The target was a thioredoxin domain-containing protein from Acetobacter.

Target sequence: MAALAGRKPLRAATVDDAPVAPWQIAVHAPQILPTLTFTDSSGDERDLISFRGQPAILHLWATWCGPCVTELPALAALAPSLQKSGIVVIPVAVDHLGPQKVPPFLARLNLRDFTSFYDTRAGISAALEEQSLPFTLLLNHDMQEVGRHAGPVRWDDPDAVASLRRLLA

Starting minibinder sequence: MRKISIFVIYRNIVVILYKNGDIEEREFENEEHAKDFVSFMIGFIKLLGRDDVKKIITDDLEEAERIVEEFEKLHQ

All structures, and every verdict on whether binding rose, fell or held steady, were computed rather than measured.

The first variant was E25Q/F37L. Binder Glu25, on strand 3, had grazed target Ala3, Leu4 and Leu10, and Phe37, on helix 1, had rested against target Trp64. Introduced into the starting design, the pair produced a large predicted loss in binding. No reliable complex emerged. Losing an aromatic partner for Trp64 may have mattered, as may removing the charge at 25. The starting design remained the template, the best design so far.

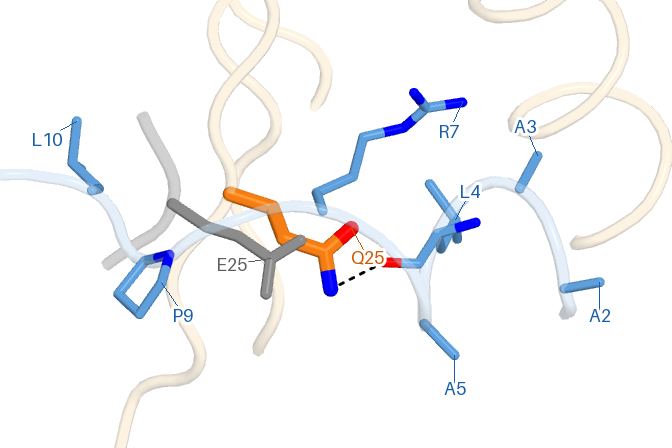
E25Q near target Ala3, Leu4 and Leu10, with the old side chain gray, the new one orange and target residues blue. These views use one predicted model apiece and draw its polar contacts as dashes; only those that persist from model to model count as bonds in the text.

E25V/D36W/L61Y again replaced Glu25. On helix 1, Asp36 had lain against target Trp64 and formed a salt bridge with target Lys101, despite the nearby like charge of target Asp95. Leu61, on helix 2, had touched target Leu4. With these mutations, the binder was expected to bind far worse. It could not be placed with confidence; the sacrificed salt bridge and two bulky new rings were all plausible causes.

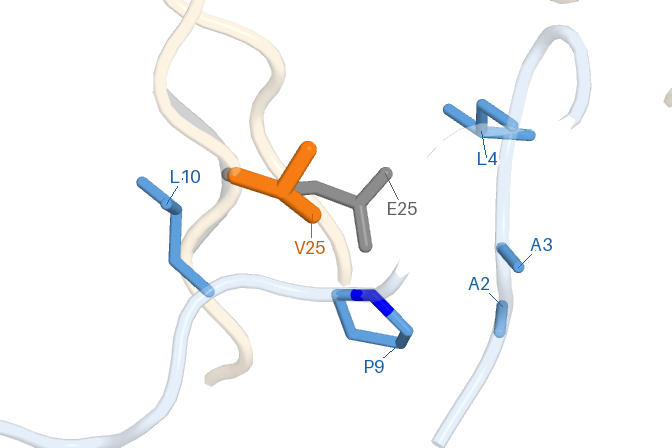
E25V, overlaid on the template's pose, near target Ala3, Leu4 and Leu10.

In E27L/H33W, Glu27 on strand 3 had made no lasting target contact, while His33 on helix 1 had leaned on target Trp64. The predicted affinity trailed the template's by a wide margin. Leu27 stayed clear of the target, and Trp33 reached both Trp64 and Phe105. The added contact did not explain the loss, though the indole may have been too large for the site.

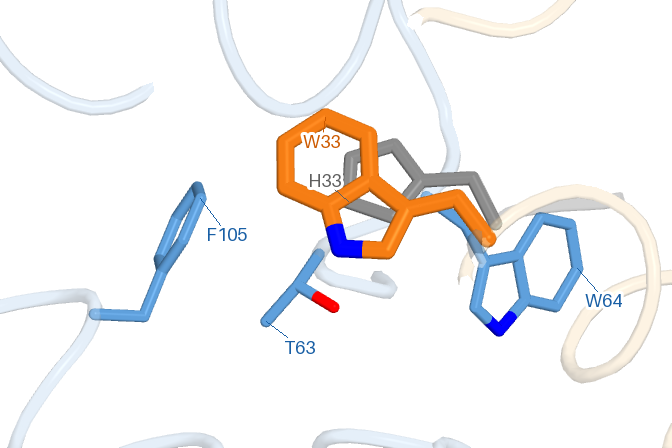
H33W beside target Thr63, Trp64 and Phe105.

I23D/E24Y/F44L changed two strand 3 residues lacking stable target contacts, along with Phe44 on helix 1, which had covered target Ser125, Ala126, Glu129 and Gln131. For predicted binding, the combination was detrimental. Leu44 lost Glu129, Tyr24 brushed target Ala13, and binder Leu47 gained target Ala122. Asp23 remained off the interface, but aspartate suits strands poorly and may have unsettled the fold.

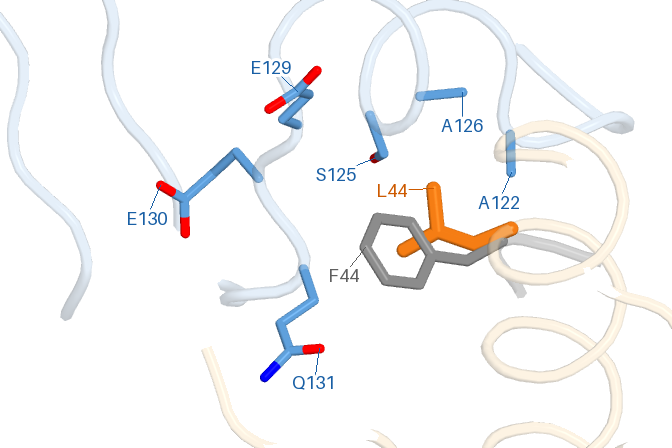
F44L beside target Ser125, Ala126, Glu129 and Gln131.

H33F/V68I replaced His33, the neighbor of target Trp64, and Val68 on helix 2, which had no persistent target contact. Introduced into the template, the pair produced a predicted gain in binding. Phe33 met target Thr63 as well as Trp64, and Ile68 reached target Leu4. Binder Tyr10 also met Leu4, while Glu25 settled against target Ala3 and hydrogen-bonded to the backbone of target Ala5. Better nonpolar packing at either site could have been responsible. This variant became the template.

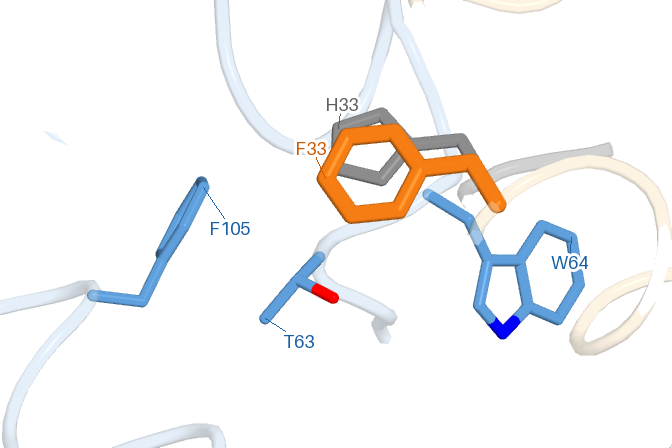
H33F beside target Thr63, Trp64 and Phe105.

E32H/S39E/F40H fell entirely on helix 1. Glu32 had formed a salt bridge with target Lys101, Ser39 had touched target His96, and Phe40 had nestled among target Trp64, Val94, Ala122 and Ser125. In the model, this binder bound far worse. No dependable pose was found. A smaller, polar ring probably suited the largely hydrophobic pocket poorly, though the loss of Glu32's charge or the new charge at 39 could have contributed.

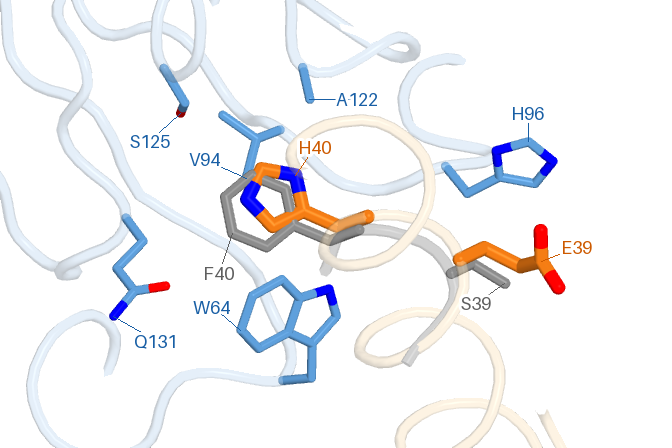
F40H and S39E among target Trp64, Val94, His96, Ala122 and Ser125.

In D22E/S39D/M41L, Asp22 on strand 3 had skimmed target Leu10, and on helix 1 Ser39 had touched target His96 and Met41 target Gln131. The computed affinity fell short of the template's. Leu41 kept Gln131, but Glu22 and Asp39 held no contacts. Binder Glu25 also lost its packing with target Ala3, as did Glu32 with target Lys101, suggesting a generally looser fit.

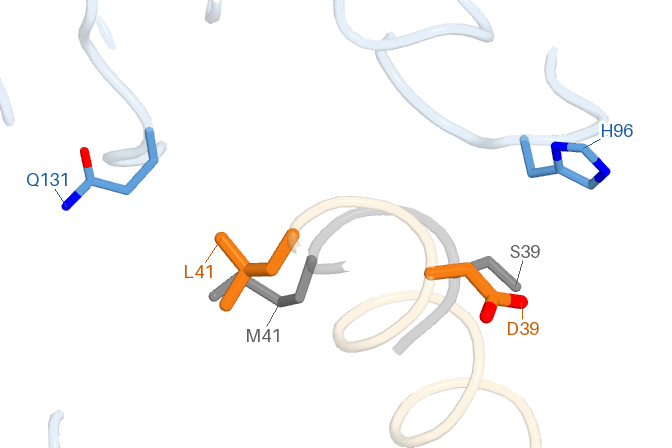
M41L and S39D near target Gln131 and His96.

E27L was then tried alone; in this template Glu27 had just reached target Met1. For predicted binding, the mutation was about neutral. Leu27 grazed target Arg11 and Ala12, and binder Glu25 lost its hydrogen bond to target Ala5. This tolerance pointed to H33W as the likelier problem in E27L/H33W, although the templates differed. E27L was not retained.

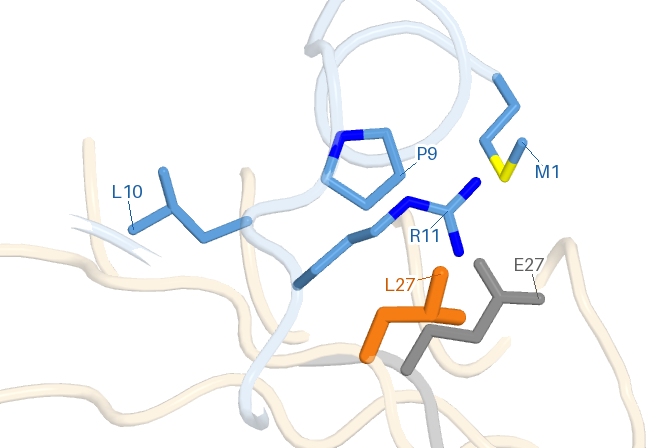
E27L near target Met1, Pro9, Leu10 and Arg11.

In E25D/F37L/L47N, Glu25 had packed against target Ala3 and Leu4 and hydrogen-bonded to the backbone of Leu4 and Ala5. On helix 1, Phe37 had touched target Trp64, and Leu47 target Ala126. Together the mutations produced a steep loss in predicted binding. The pose became uncertain. Aspartate may have been too short to reach the backbone, and both other mutations reduced hydrophobic surface. F37L had now accompanied two such losses, each time alongside a Glu25 mutation, so their effects could not be separated.

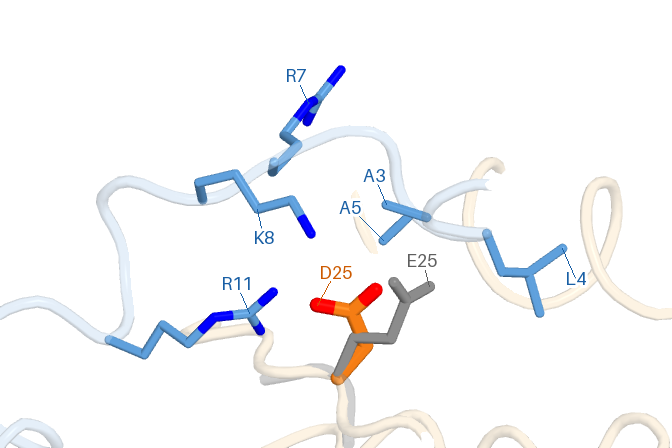
E25D, overlaid on the template's pose, near target Ala3, Leu4 and Ala5.

F44V on its own shrank the side chain that had spanned target Ser125, Ala126, Glu129, Glu130 and Gln131. With it in place, the binder was predicted to bind better. Val44 kept Ser125, Ala126 and Gln131, and the pose shifted: binder Phe40 gained target Leu133, while Tyr10 and Glu25 let go of target Leu4. Less bulk at 44 may have let Phe40 seat more fully. Leucine had shown no such benefit, but it was larger than valine and had come with two other mutations. F44V joined the template.

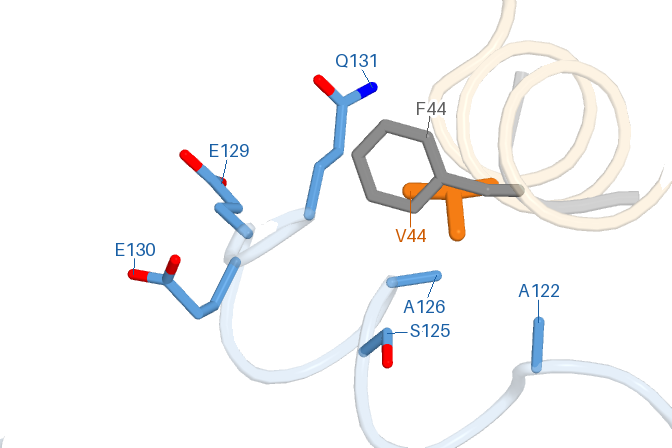
F44V beside target Ser125, Ala126, Glu129 and Gln131.

F33D/M41L/L48V altered three helix 1 residues, which had rested on target Trp64, Gln131 and Ala126, respectively. The modelled affinity lagged far behind the template's. All three contacts survived and Asp33 formed a salt bridge with target Lys101, but the pose moved. Binder Glu32 lost its own bridge to Lys101, Asp36 came close to the like-charged target Asp95, and Val44 left target Ser125. One ion pair had merely replaced another, and a carboxylate was probably a poor substitute for a ring beside Trp64.

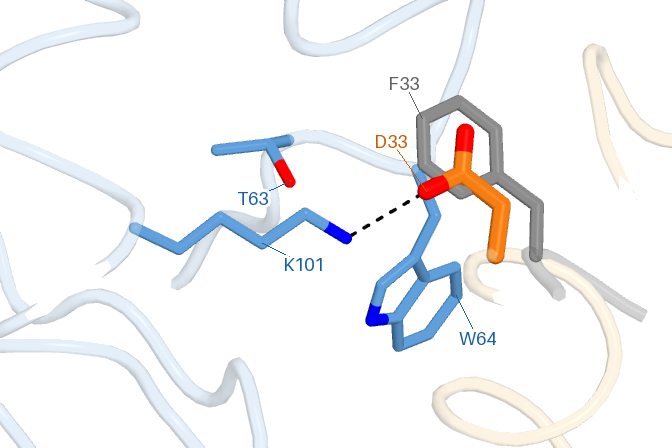
F33D beside target Thr63, Trp64 and Lys101.

R2A/E27W/L61P changed residues in the N-terminal loop, strand 3 and helix 2, none then in steady contact with the target. The set was detrimental to computed binding. Trp27 brushed target Ala13 and Pro61 touched target Met1. These contacts did not account for the decline; proline may have disturbed helix 2.

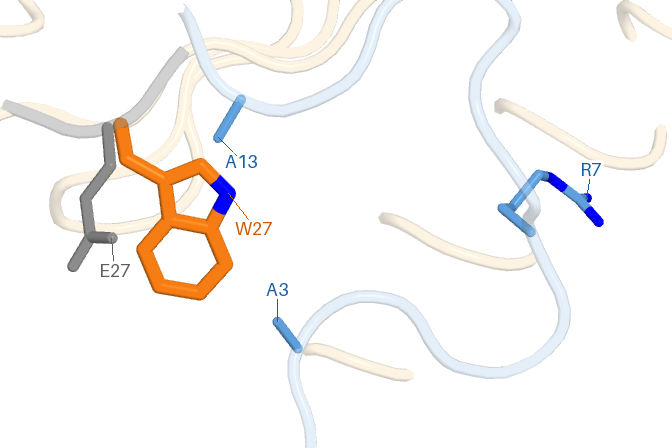
E27W near target Ala3, Arg7 and Ala13.

M41R alone replaced the methionine lying against target Gln131. Introduced into the template, it produced a predicted loss in binding. Arg41 kept that packing and added a hydrogen bond to Gln131, so the contacts offered no explanation. The bond may not have repaid the cost of partly burying a charge in this setting.

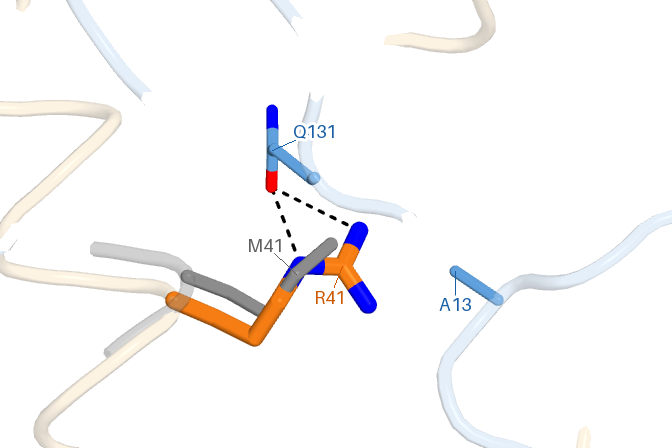
M41R with target Gln131 and Ala13.

In R26E/F40I/L47I, Arg26 on strand 3 had no regular target partner. Phe40 had contacted target Trp64, Val94, Ala122, Ser125 and Leu133, and Leu47 target Ala126. This binder was expected to bind much worse. No convincing complex was obtained. Isoleucine probably could not fill the pocket as a flat six-membered ring did, although the other mutations may have shared the blame.

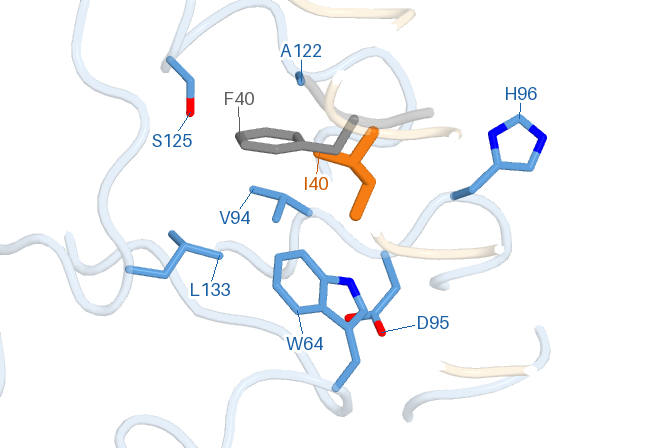
F40I among target Trp64, Val94, Ala122, Ser125 and Leu133.

I4V/M41R/G43D revisited Met41, next to target Gln131, together with Ile4 in the N-terminal loop and Gly43 on helix 1, neither of which had a stable target contact. The predicted affinity exceeded the template's. Arg41 again hydrogen-bonded to Gln131, Val4 stayed off the interface, and Asp43 lightly touched target His96, Thr120, Arg121 and Ala122. Binder Val44 lost target Ser125 and Gln131. Since M41R alone had fared worse, the gain evidently needed one or both companions. Asp43 may have steadied the helix relative to glycine, or been drawn toward Arg121. All three mutations were carried forward.

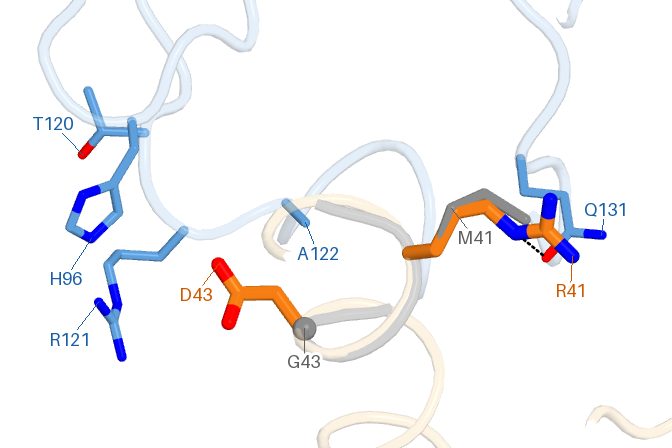
M41R and G43D near target Gln131, His96, Thr120, Arg121 and Ala122.

In M1S/R26K/R41L, binder Met1 and Arg41 had both packed against target Gln131, Arg41 with a hydrogen bond, and Arg26 had skimmed target Leu10, Arg11, Ala12 and Thr14. For predicted binding, the trio was detrimental. Ser1 lost contact, Leu41 kept only the packing, and Lys26 just reached target Ala13. A thinner hold on Gln131 was one possible cause.

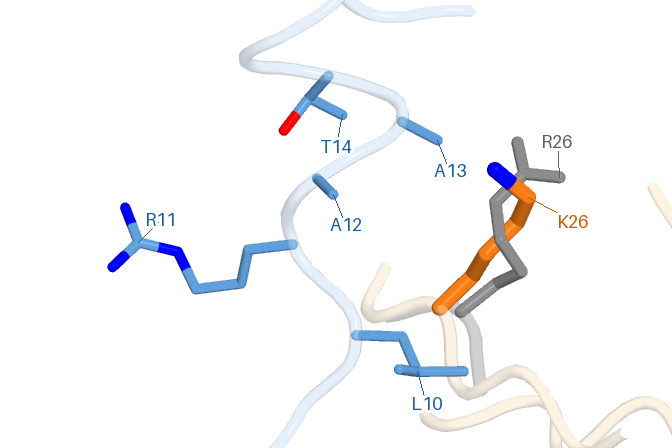
R26K near target Leu10, Arg11, Ala12, Ala13 and Thr14.

In V15I/F40Y, Val15 on strand 2 had grazed target Leu4, and Phe40 had sat among target Trp64, Val94, Ala122, Ser125, Gln131 and Leu133. The pair produced essentially no net change in predicted binding. Tyr40 kept those neighbors and hydrogen-bonded to Ser125 and the Gln131 backbone. Ile15 packed against Leu4, and binder Glu69 gained a salt bridge with target Arg7. The pocket apparently accepted the preserved ring, while the new polar bonds may only have replaced bonds to water. The template was kept.

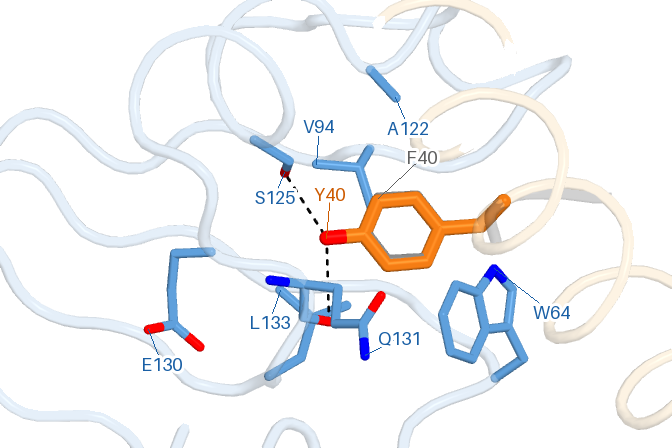
F40Y among target Trp64, Val94, Ala122, Ser125, Gln131 and Leu133.

The best design overall carried I4V/H33F/M41R/G43D/F44V/V68I. It was predicted to bind far better than the starting design, with a confidently modelled interface.

Final sequence: MRKVSIFVIYRNIVVILYKNGDIEEREFENEEFAKDFVSFRIDVIKLLGRDDVKKIITDDLEEAERIIEEFEKLHQ

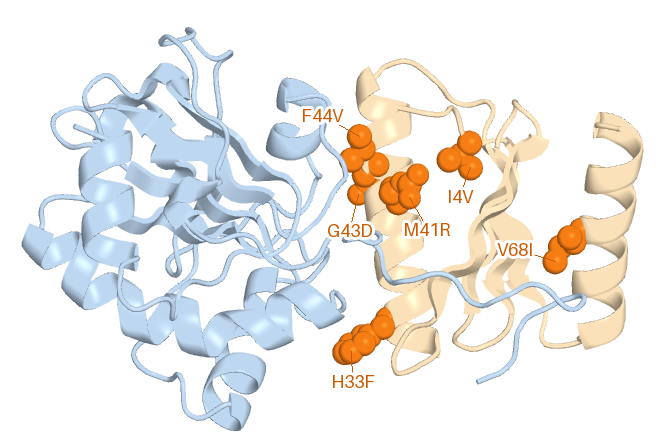
The final complex, with the target pale blue, the binder pale orange and side chains differing from the start as orange spheres.

The predictions favored an interface carried by binder helix 1, with aromatic side chains around target Trp64: Phe33, Phe37 and especially Phe40, which also reached target Val94, Ala122, Ser125, Gln131 and Leu133. Tyrosine appeared acceptable at 40. Target Ala126 was best matched by a small valine at 44, the only gain isolated to one mutation, alongside Leu47 and Leu48. Acidic Glu32 and Asp36 complemented target Lys101. Arg41 against target Gln131 was favored only in the company of Val4 and Asp43.

A second patch held the target's N-terminal loop. Binder Tyr10, Ile13 and Leu61 supplied hydrophobic contact with Leu4, Glu25 bonded to its backbone, and Ile68 and Glu72 met target Arg7 through packing and a salt bridge, respectively.

The predictions disfavored variants with histidine or isoleucine at 40, tryptophan or aspartate at 33, leucine at 37 or 41, proline at 61, or any tested replacement of Glu25, Glu32, Asp36 or Leu47, though all of these came in combinations. Extra hydrogen bonds or salt bridges did not by themselves ensure better predicted binding.